# Fitting an antibody around a tryptophan of an acylphosphatase-like protein

A tryptophan on a helix was the landmark of this site, with side chains from both antibody chains gathered around its ring. It belonged to the target, an acylphosphatase-like domain-containing protein from Anaerolineae, and beside it ran a loop bearing another tryptophan and two arginines. Every structure and binding effect described here was computed, not measured.

Target sequence: MSEAWTYEIEVQGRIGERWAHWFDDMLVTARGEAQSARTTLTGTVADQAALLGLLQKLYTLGLPLLLVRRK

Starting antibody Fv: VH: EVQLVQSGAEVKKPGESLKISCKGSGYNFRNNIIGWVRQMPGKGLEWMGIIWVLNSDIRYSPSFQGQVTISADKSISTAYLQWSSLKASDTAMYYCARIELIDEDIAMAIWGQGTMVTVSS VL: DIQMTQSPSTLSASVGDRVTITCRASQSIDDDLAWYQQRPGKAPKLLIYKASTLHSGVPSRFSGSGSGTEFTLTISSLQPDDFATYYCQHDESKKISFTFGQGTKVEIK

Co-folded model of the target and the binder:
Amino acid sequence: MSEAWTYEIEVQGRIGERWAHWFDDMLVTARGEAQSARTTLTGTVADQAALLGLLQKLYTLGLPLLLVRRK
Amino acid sequence: EVQLVQSGAEVKKPGESLKISCKGSGYNFRNNIIGWVRQMPGKGLEWMGIIWVLNSDIRYSPSFQGQVTISADKSISTAYLQWSSLKASDTAMYYCARIELIDEDIAMAIWGQGTMVTVSS
Amino acid sequence: DIQMTQSPSTLSASVGDRVTITCRASQSIDDDLAWYQQRPGKAPKLLIYKASTLHSGVPSRFSGSGSGTEFTLTISSLQPDDFATYYCQHDESKKISFTFGQGTKVEIK
């Protein structure tokens, strides 16, 4: 029985914040430059299947996954 | 390195079904986002929808929702565009394109060669 | 919904000419604009993204400028391979969408 939770997902690299609608309107915040660049996606995810789908979308963009945290 | 090869031209009659394909080549193809774009004869480009091949998450343009079916088979690195009942107005060139992240932006960077679909009595 | 309007619809020019194509958005889109080239009988090719950044392998005679609602694509010295149709394209800010302008055909004079 999955329930909605707020997640923080961090990837290496930059994704422009205007692309939030690609990721179910998660808050997208990019920080740093070049090799130190990070992008954090924060928002409410309906269940574990939705979380997996978001992670697969990020993987498709080729950005290394650094962190998944339930808040 | 990544290339998109589309299935060959089709000549069909109204009412027939059709499924055309877009096959990727190159390593890591399973990680593709594939978009479909229609170009009617003598007209401009119209996006139809996109699919994340890995998890089959699909988004349709409102103009094409319910008109076509987009699907993929990740085991053979192929995306599909499908009609259950073709109309003469479906006569067009159909392109697939790979959507990529380029310098923090998402763009249609790699295009297939196109599949001409002709629907006539 | 944001509409993209190109001008002119058709442009006649000679090899060596400086060519300017305009794209207008119905609302501000900041710099979220790409330019594509489509030669006759060929698939579209990405030229410019983020309004002014040349895609890898695009000749330096192509340049893009603008922000907000008005954008231009400039070809500094037209070459034979540049006779083609050019499309601007914008992604919608609230949904996944790829809105193309109607196109500008560059023809030999």

H: and L: mark the antibody's heavy and light chains, and residues without a prefix are the target's. Numbering is sequential along each chain and follows no antibody scheme.

## H:arginine 30 to threonine, H:asparagine 31 to glutamine, H:arginine 59 to glutamate

In the starting design, H:Arg30 of CDR-H1 had no lasting contact, H:Asn31 lay against Tyr59, and H:Arg59 of CDR-H2 sat near the likewise positive Lys57. The way I saw it, these changes were a predicted gain for binding, and the variant became the working design.

H:Gln31 hydrogen-bonded to the Tyr59 backbone and rested on Tyr59 and Thr60, which H:Thr30 only grazed. H:Asn28 gained a hydrogen bond to Tyr59, while H:Glu59 found no steady partner. Glutamine's reach and the relief of repulsion may both have helped, but I could not separate them.

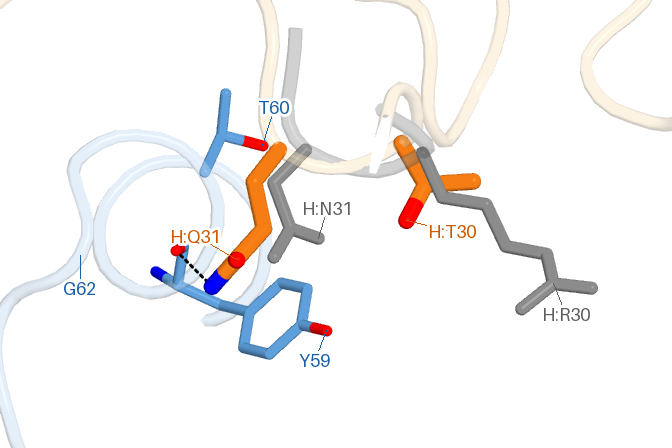
H:asparagine 31 to glutamine and H:arginine 30 to threonine near Tyr59, Thr60 and Gly62, with old side chains gray, new ones orange and target residues blue. Throughout, dashed lines are the polar contacts of just the one model drawn; the text counts only contacts that most of the models share.

## H:isoleucine 33 to aspartate, H:leucine 54 to arginine, H:isoleucine 106 to asparagine

H:Ile33 touched the central Trp22, H:Leu54 lay on Gln56 and Tyr59, and H:Ile106 met both Trp19 and Trp22. Modeling suggested that, upon these changes, the binder lost much of its affinity.

The variant could not be placed reliably on the target. Polar groups probably suited these largely aromatic surfaces poorly, though no single change could be blamed.

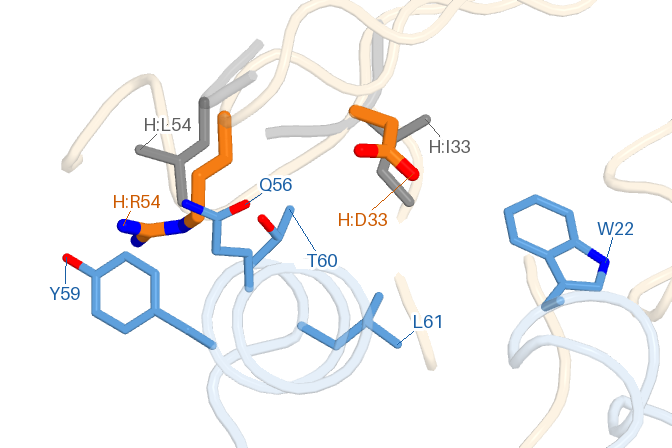
H:leucine 54 to arginine and H:isoleucine 33 to aspartate, overlaid on the earlier pose, with Trp22, Gln56 and Tyr59.

## H:asparagine 32 to serine

H:Asn32, in CDR-H1, only brushed Thr60. For the serine variant, the predicted affinity improved, and the change was carried forward.

Serine brushed Thr60 just as lightly, so the contacts offered no explanation. Perhaps the smaller residue sat more comfortably within its loop.

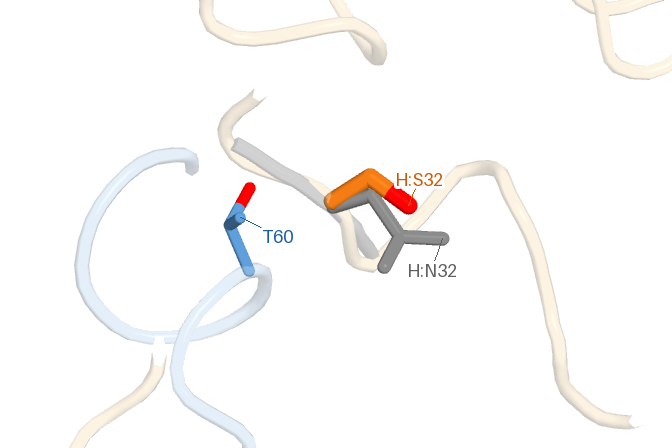
H:asparagine 32 to serine beside Thr60.

## H:leucine 101 to phenylalanine, H:glutamate 104 to glycine, L:aspartate 31 to leucine

In CDR-H3, H:Leu101 touched Leu63, while H:Glu104 lay along Arg14, Ile15 and Gly16 and formed a salt bridge with Arg14. L:Asp31 paired with Arg18. I read the prediction for this combination as a loss for binding.

H:Phe101 met Trp19, Trp22 and Leu61 instead of Leu63. Glycine still made backbone hydrogen bonds, but both salt bridges disappeared, as did the contacts of H:Ile50 with Trp22 and H:Asn55 with Gln56. Removing acids from a basic loop was one plausible cost, and the bulkier ring another.

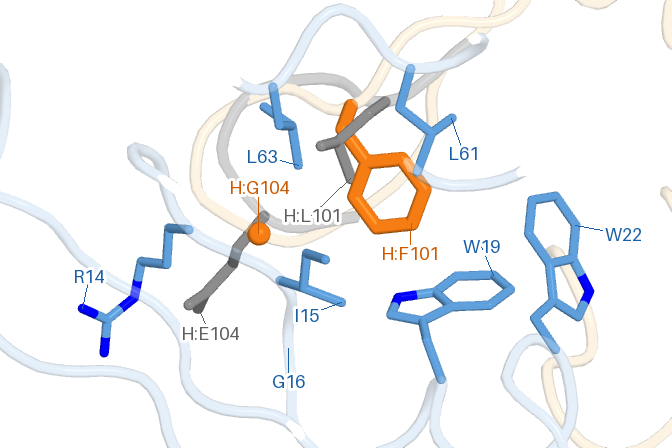
H:glutamate 104 to glycine and H:leucine 101 to phenylalanine among Arg14, Gly16, Trp19, Trp22 and Leu63.

## L:isoleucine 96 to valine

L:Ile96, in CDR-L3, leaned on Trp22. Modeling suggested that, upon trimming it to valine, the binder retained about the same affinity. The working design kept isoleucine.

Valine still reached Trp22, so the missing methyl group apparently mattered little.

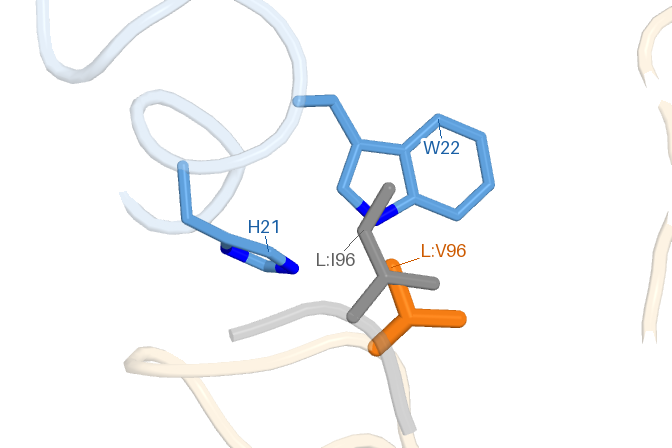
L:isoleucine 96 to valine beside His21 and Trp22.

## L:serine 93 to glutamine

L:Ser93, also in CDR-L3, made only glancing contact with His21. For the glutamine variant, the computed affinity rose, and it became the working design.

L:Gln93 hydrogen-bonded to His21 through its own backbone. I suspected a better-positioned loop, since the new amide did not make that bond.

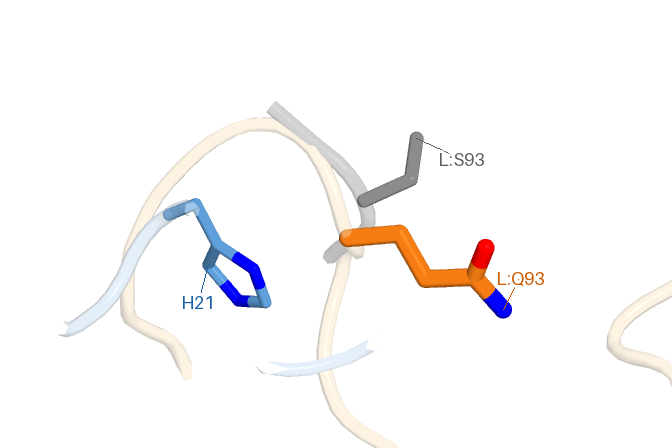
L:serine 93 to glutamine beside His21.

## L:isoleucine 96 to methionine

Methionine replaced the branched L:Ile96 that rested against Trp22. To my eye, this was a large predicted loss for binding.

Methionine touched both Trp19 and Trp22, and the wider interface shifted. Some contacts appeared, including a salt bridge from H:Asp57 to Lys57, but H:Ile99 left Trp22 and H:Glu104 lost its backbone bond to Gly16. Given valine's tolerance, the position seemed to prefer a compact, branched side chain.

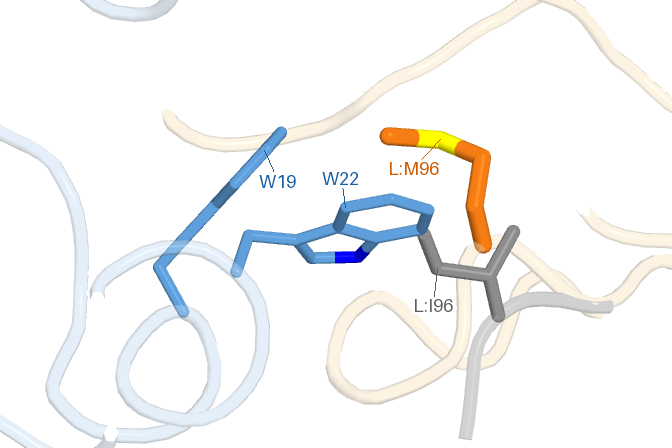
L:isoleucine 96 to methionine near Trp19 and Trp22, with the old binder overlaid on the new pose.

## H:tryptophan 52 to leucine, H:glutamate 59 to arginine, L:aspartate 32 to methionine

H:Trp52 of CDR-H2 spanned Trp22, Lys57 and Thr60, H:Glu59 had no regular partner, and L:Asp32 lay against Arg18 and Trp19. Modeling suggested that, with these changes, the binder lost affinity.

H:Leu52 kept only Lys57, H:Arg59 stayed unengaged, and L:Met32 touched the same residues as the aspartate had. The missing indole was my first suspect, although this variant alone could not establish that.

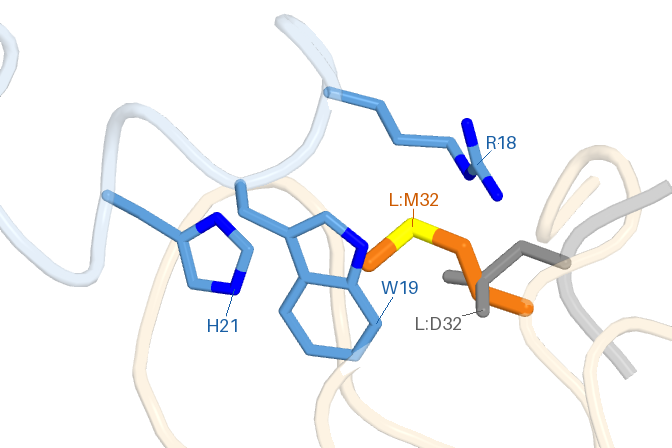
L:aspartate 32 to methionine near Arg18, Trp19 and His21.

## H:tryptophan 52 to leucine

Here H:Trp52, with its hold on Trp22, Lys57 and Thr60, was replaced alone. For the leucine variant, the predicted affinity declined steeply.

Leucine again reached only Lys57. It probably lacked the broad, flat face needed to join Trp22 to the neighboring helix. The accompanying changes in the previous variant seemed to have softened the loss, for reasons that remained unclear.

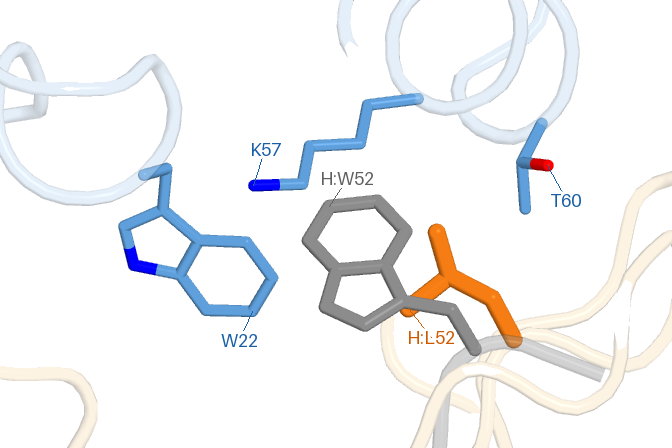
H:tryptophan 52 to leucine among Trp22, Lys57 and Thr60.

## H:aspartate 105 to lysine

H:Asp105 of CDR-H3 formed a salt bridge with Arg18 and both touched and hydrogen-bonded to Trp19. As I saw it, reversing its charge was a heavy predicted loss for binding.

Lysine held no stable contact. Despite some new contacts elsewhere, H:Ile99 came off Trp22, and hydrogen bonds to Gly16 and Gln56 went too. A positive amine could neither pair with arginine nor accept a hydrogen bond from the indole, which likely explained the result.

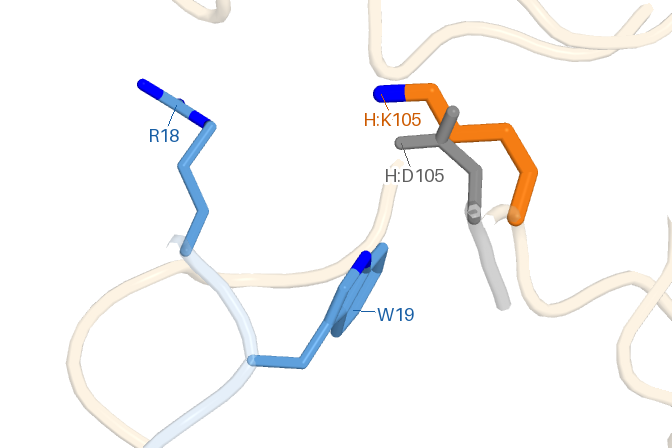
H:aspartate 105 to lysine beside Arg18 and Trp19.

## H:serine 32 to asparagine

H:Ser32, just grazing Thr60, reverted to the original asparagine. Modeling indicated that, upon this reversal, the binder lost affinity, so serine stayed.

Asparagine also grazed Thr60, and H:Ile33 even gained contact there. The preference for serine thus held in both directions without an explanation in the contacts.

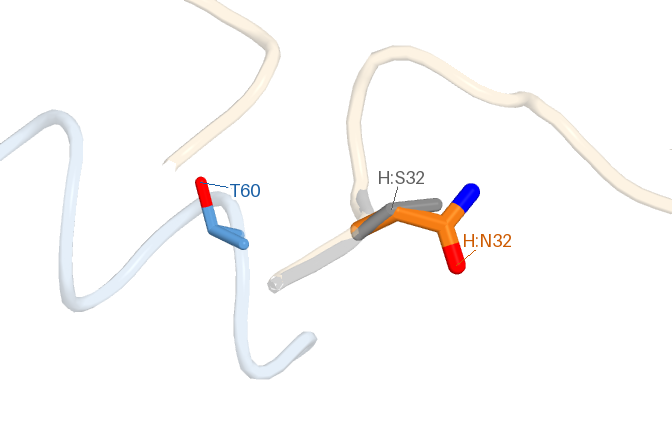
H:serine 32 to asparagine beside Thr60.

## H:leucine 101 to methionine

H:Leu101 rested on Leu63, in a target loop. For the methionine variant, the modeled affinity declined.

Methionine went to Ile15 and Leu61, and L:Asp91 lost its hydrogen bond to Trp22. Phenylalanine had also abandoned Leu63, hinting that leucine's shape mattered beyond its hydrophobicity.

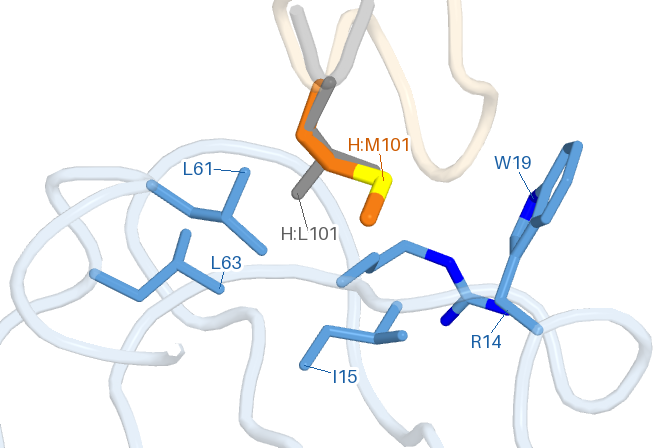
H:leucine 101 to methionine among Ile15, Leu61 and Leu63.

## L:aspartate 91 to alanine

L:Asp91 of CDR-L3 nestled against Trp19 and His21 and hydrogen-bonded to His21 and Trp22. I took the change to alanine as a predicted loss for binding.

Alanine kept only Trp19, and the backbone bond from L:Gln93 to His21 also vanished. The carboxylate had probably anchored this corner by accepting hydrogen bonds, which a methyl group cannot do.

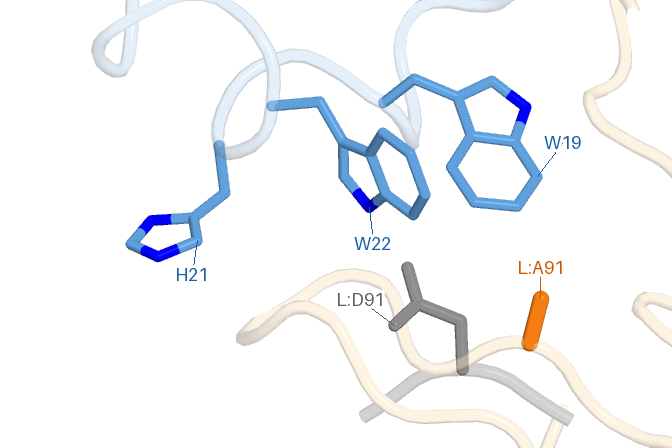
L:aspartate 91 to alanine beside Trp19, His21 and Trp22.

## L:lysine 50 to aspartate

L:Lys50 of CDR-L2 held its positive charge close to Arg18. Modeling suggested that, upon the switch to aspartate, the binder lost affinity.

Aspartate did form a salt bridge with Arg18, but H:Ile99 slipped from Trp22 and H:Glu104 no longer lay snugly on Ile15 and Gly16. I inferred that the new pair came at the expense of how CDR-H3 was seated.

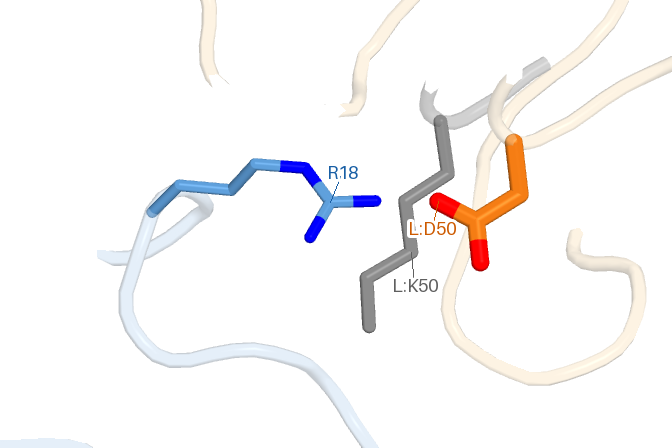
L:lysine 50 to aspartate beside Arg18.

## L:aspartate 91 to glutamate, L:glutamine 93 to serine, L:isoleucine 96 to methionine

L:Asp91 hydrogen-bonded to His21 and Trp22, the L:Gln93 backbone bonded to His21, and L:Ile96 touched Trp22. For this combined variant, the predicted affinity fell.

H:Glu91 merely skimmed Trp19, H:Ser93 met Arg18 and Trp19 and bonded to the Arg18 backbone, and H:Met96 stayed on Trp22. H:Ile50 and H:Ile99 both left that ring. Losing the bonds to His21 plausibly hurt, yet the decline was milder than with methionine alone, so the effects did not seem simply to add.

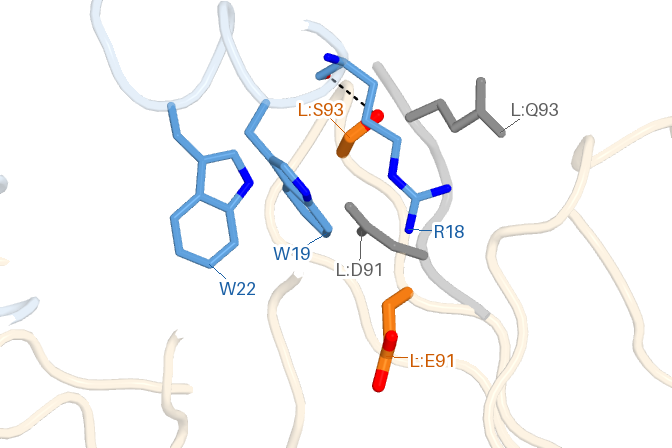
L:glutamine 93 to serine and L:aspartate 91 to glutamate near Arg18, Trp19 and Trp22, with the old binder overlaid on the new pose.

## L:aspartate 32 to isoleucine

L:Asp32 of CDR-L1 lay against Arg18 and Trp19, without a salt bridge in the working design. The way I saw it, isoleucine was a predicted non-event for binding, and it was not adopted.

It touched the same residues, although H:Glu104 and H:Asp105 lost hydrogen bonds to Trp19. The charge here appeared dispensable.

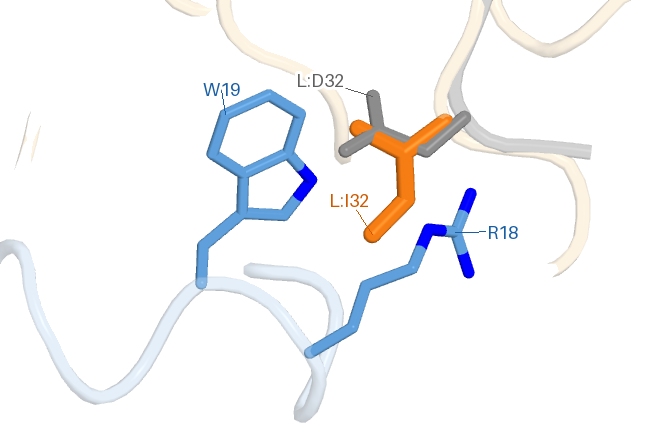
L:aspartate 32 to isoleucine beside Arg18 and Trp19.

## The resulting design and the target's preferences

The best design combined H:arginine 30 to threonine, H:asparagine 31 to glutamine, H:asparagine 32 to serine, H:arginine 59 to glutamate and L:serine 93 to glutamine. It was predicted to bind far better than the start, with a confidently modeled interface.

Final sequence: VH: EVQLVQSGAEVKKPGESLKISCKGSGYNFTQSIIGWVRQMPGKGLEWMGIIWVLNSDIEYSPSFQGQVTISADKSISTAYLQWSSLKASDTAMYYCARIELIDEDIAMAIWGQGTMVTVSS VL: DIQMTQSPSTLSASVGDRVTITCRASQSIDDDLAWYQQRPGKAPKLLIYKASTLHSGVPSRFSGSGSGTEFTLTISSLQPDDFATYYCQHDEQKKISFTFGQGTKVEIK

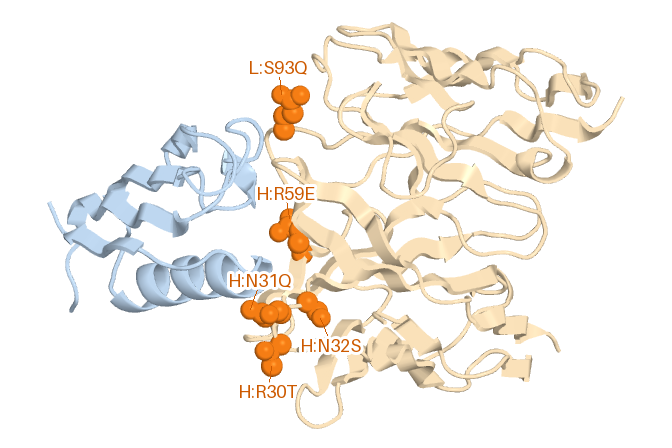
The whole final complex, with the target pale blue, the binder pale orange and side chains that differ from the start as orange spheres.

The predictions favored a close-fitting hydrophobic collar around Trp22: the broad ring of H:Trp52 and isoleucine or valine at L:96, alongside H:Ile50, H:Ile99, H:Ile106 and L:Phe98. They preferred leucine at H:101 against Leu63, and short acids at H:105 for Arg18 and Trp19 and at L:91 for His21 and Trp22. H:Glu104 and L:Asp31 paired with the loop arginines, though neither was tested alone.

The predicted gains came around that core, from serine at H:32, glutamine at L:93, and the joint change that placed glutamine against Tyr59 and removed an arginine near Lys57. The models argued against shrinking H:Trp52, putting methionine at L:96 or H:101, placing a positive charge at H:105, or making several hydrophobic contacts polar at once. Even a new salt bridge, as at L:50, was disfavored when it came with poorer packing elsewhere.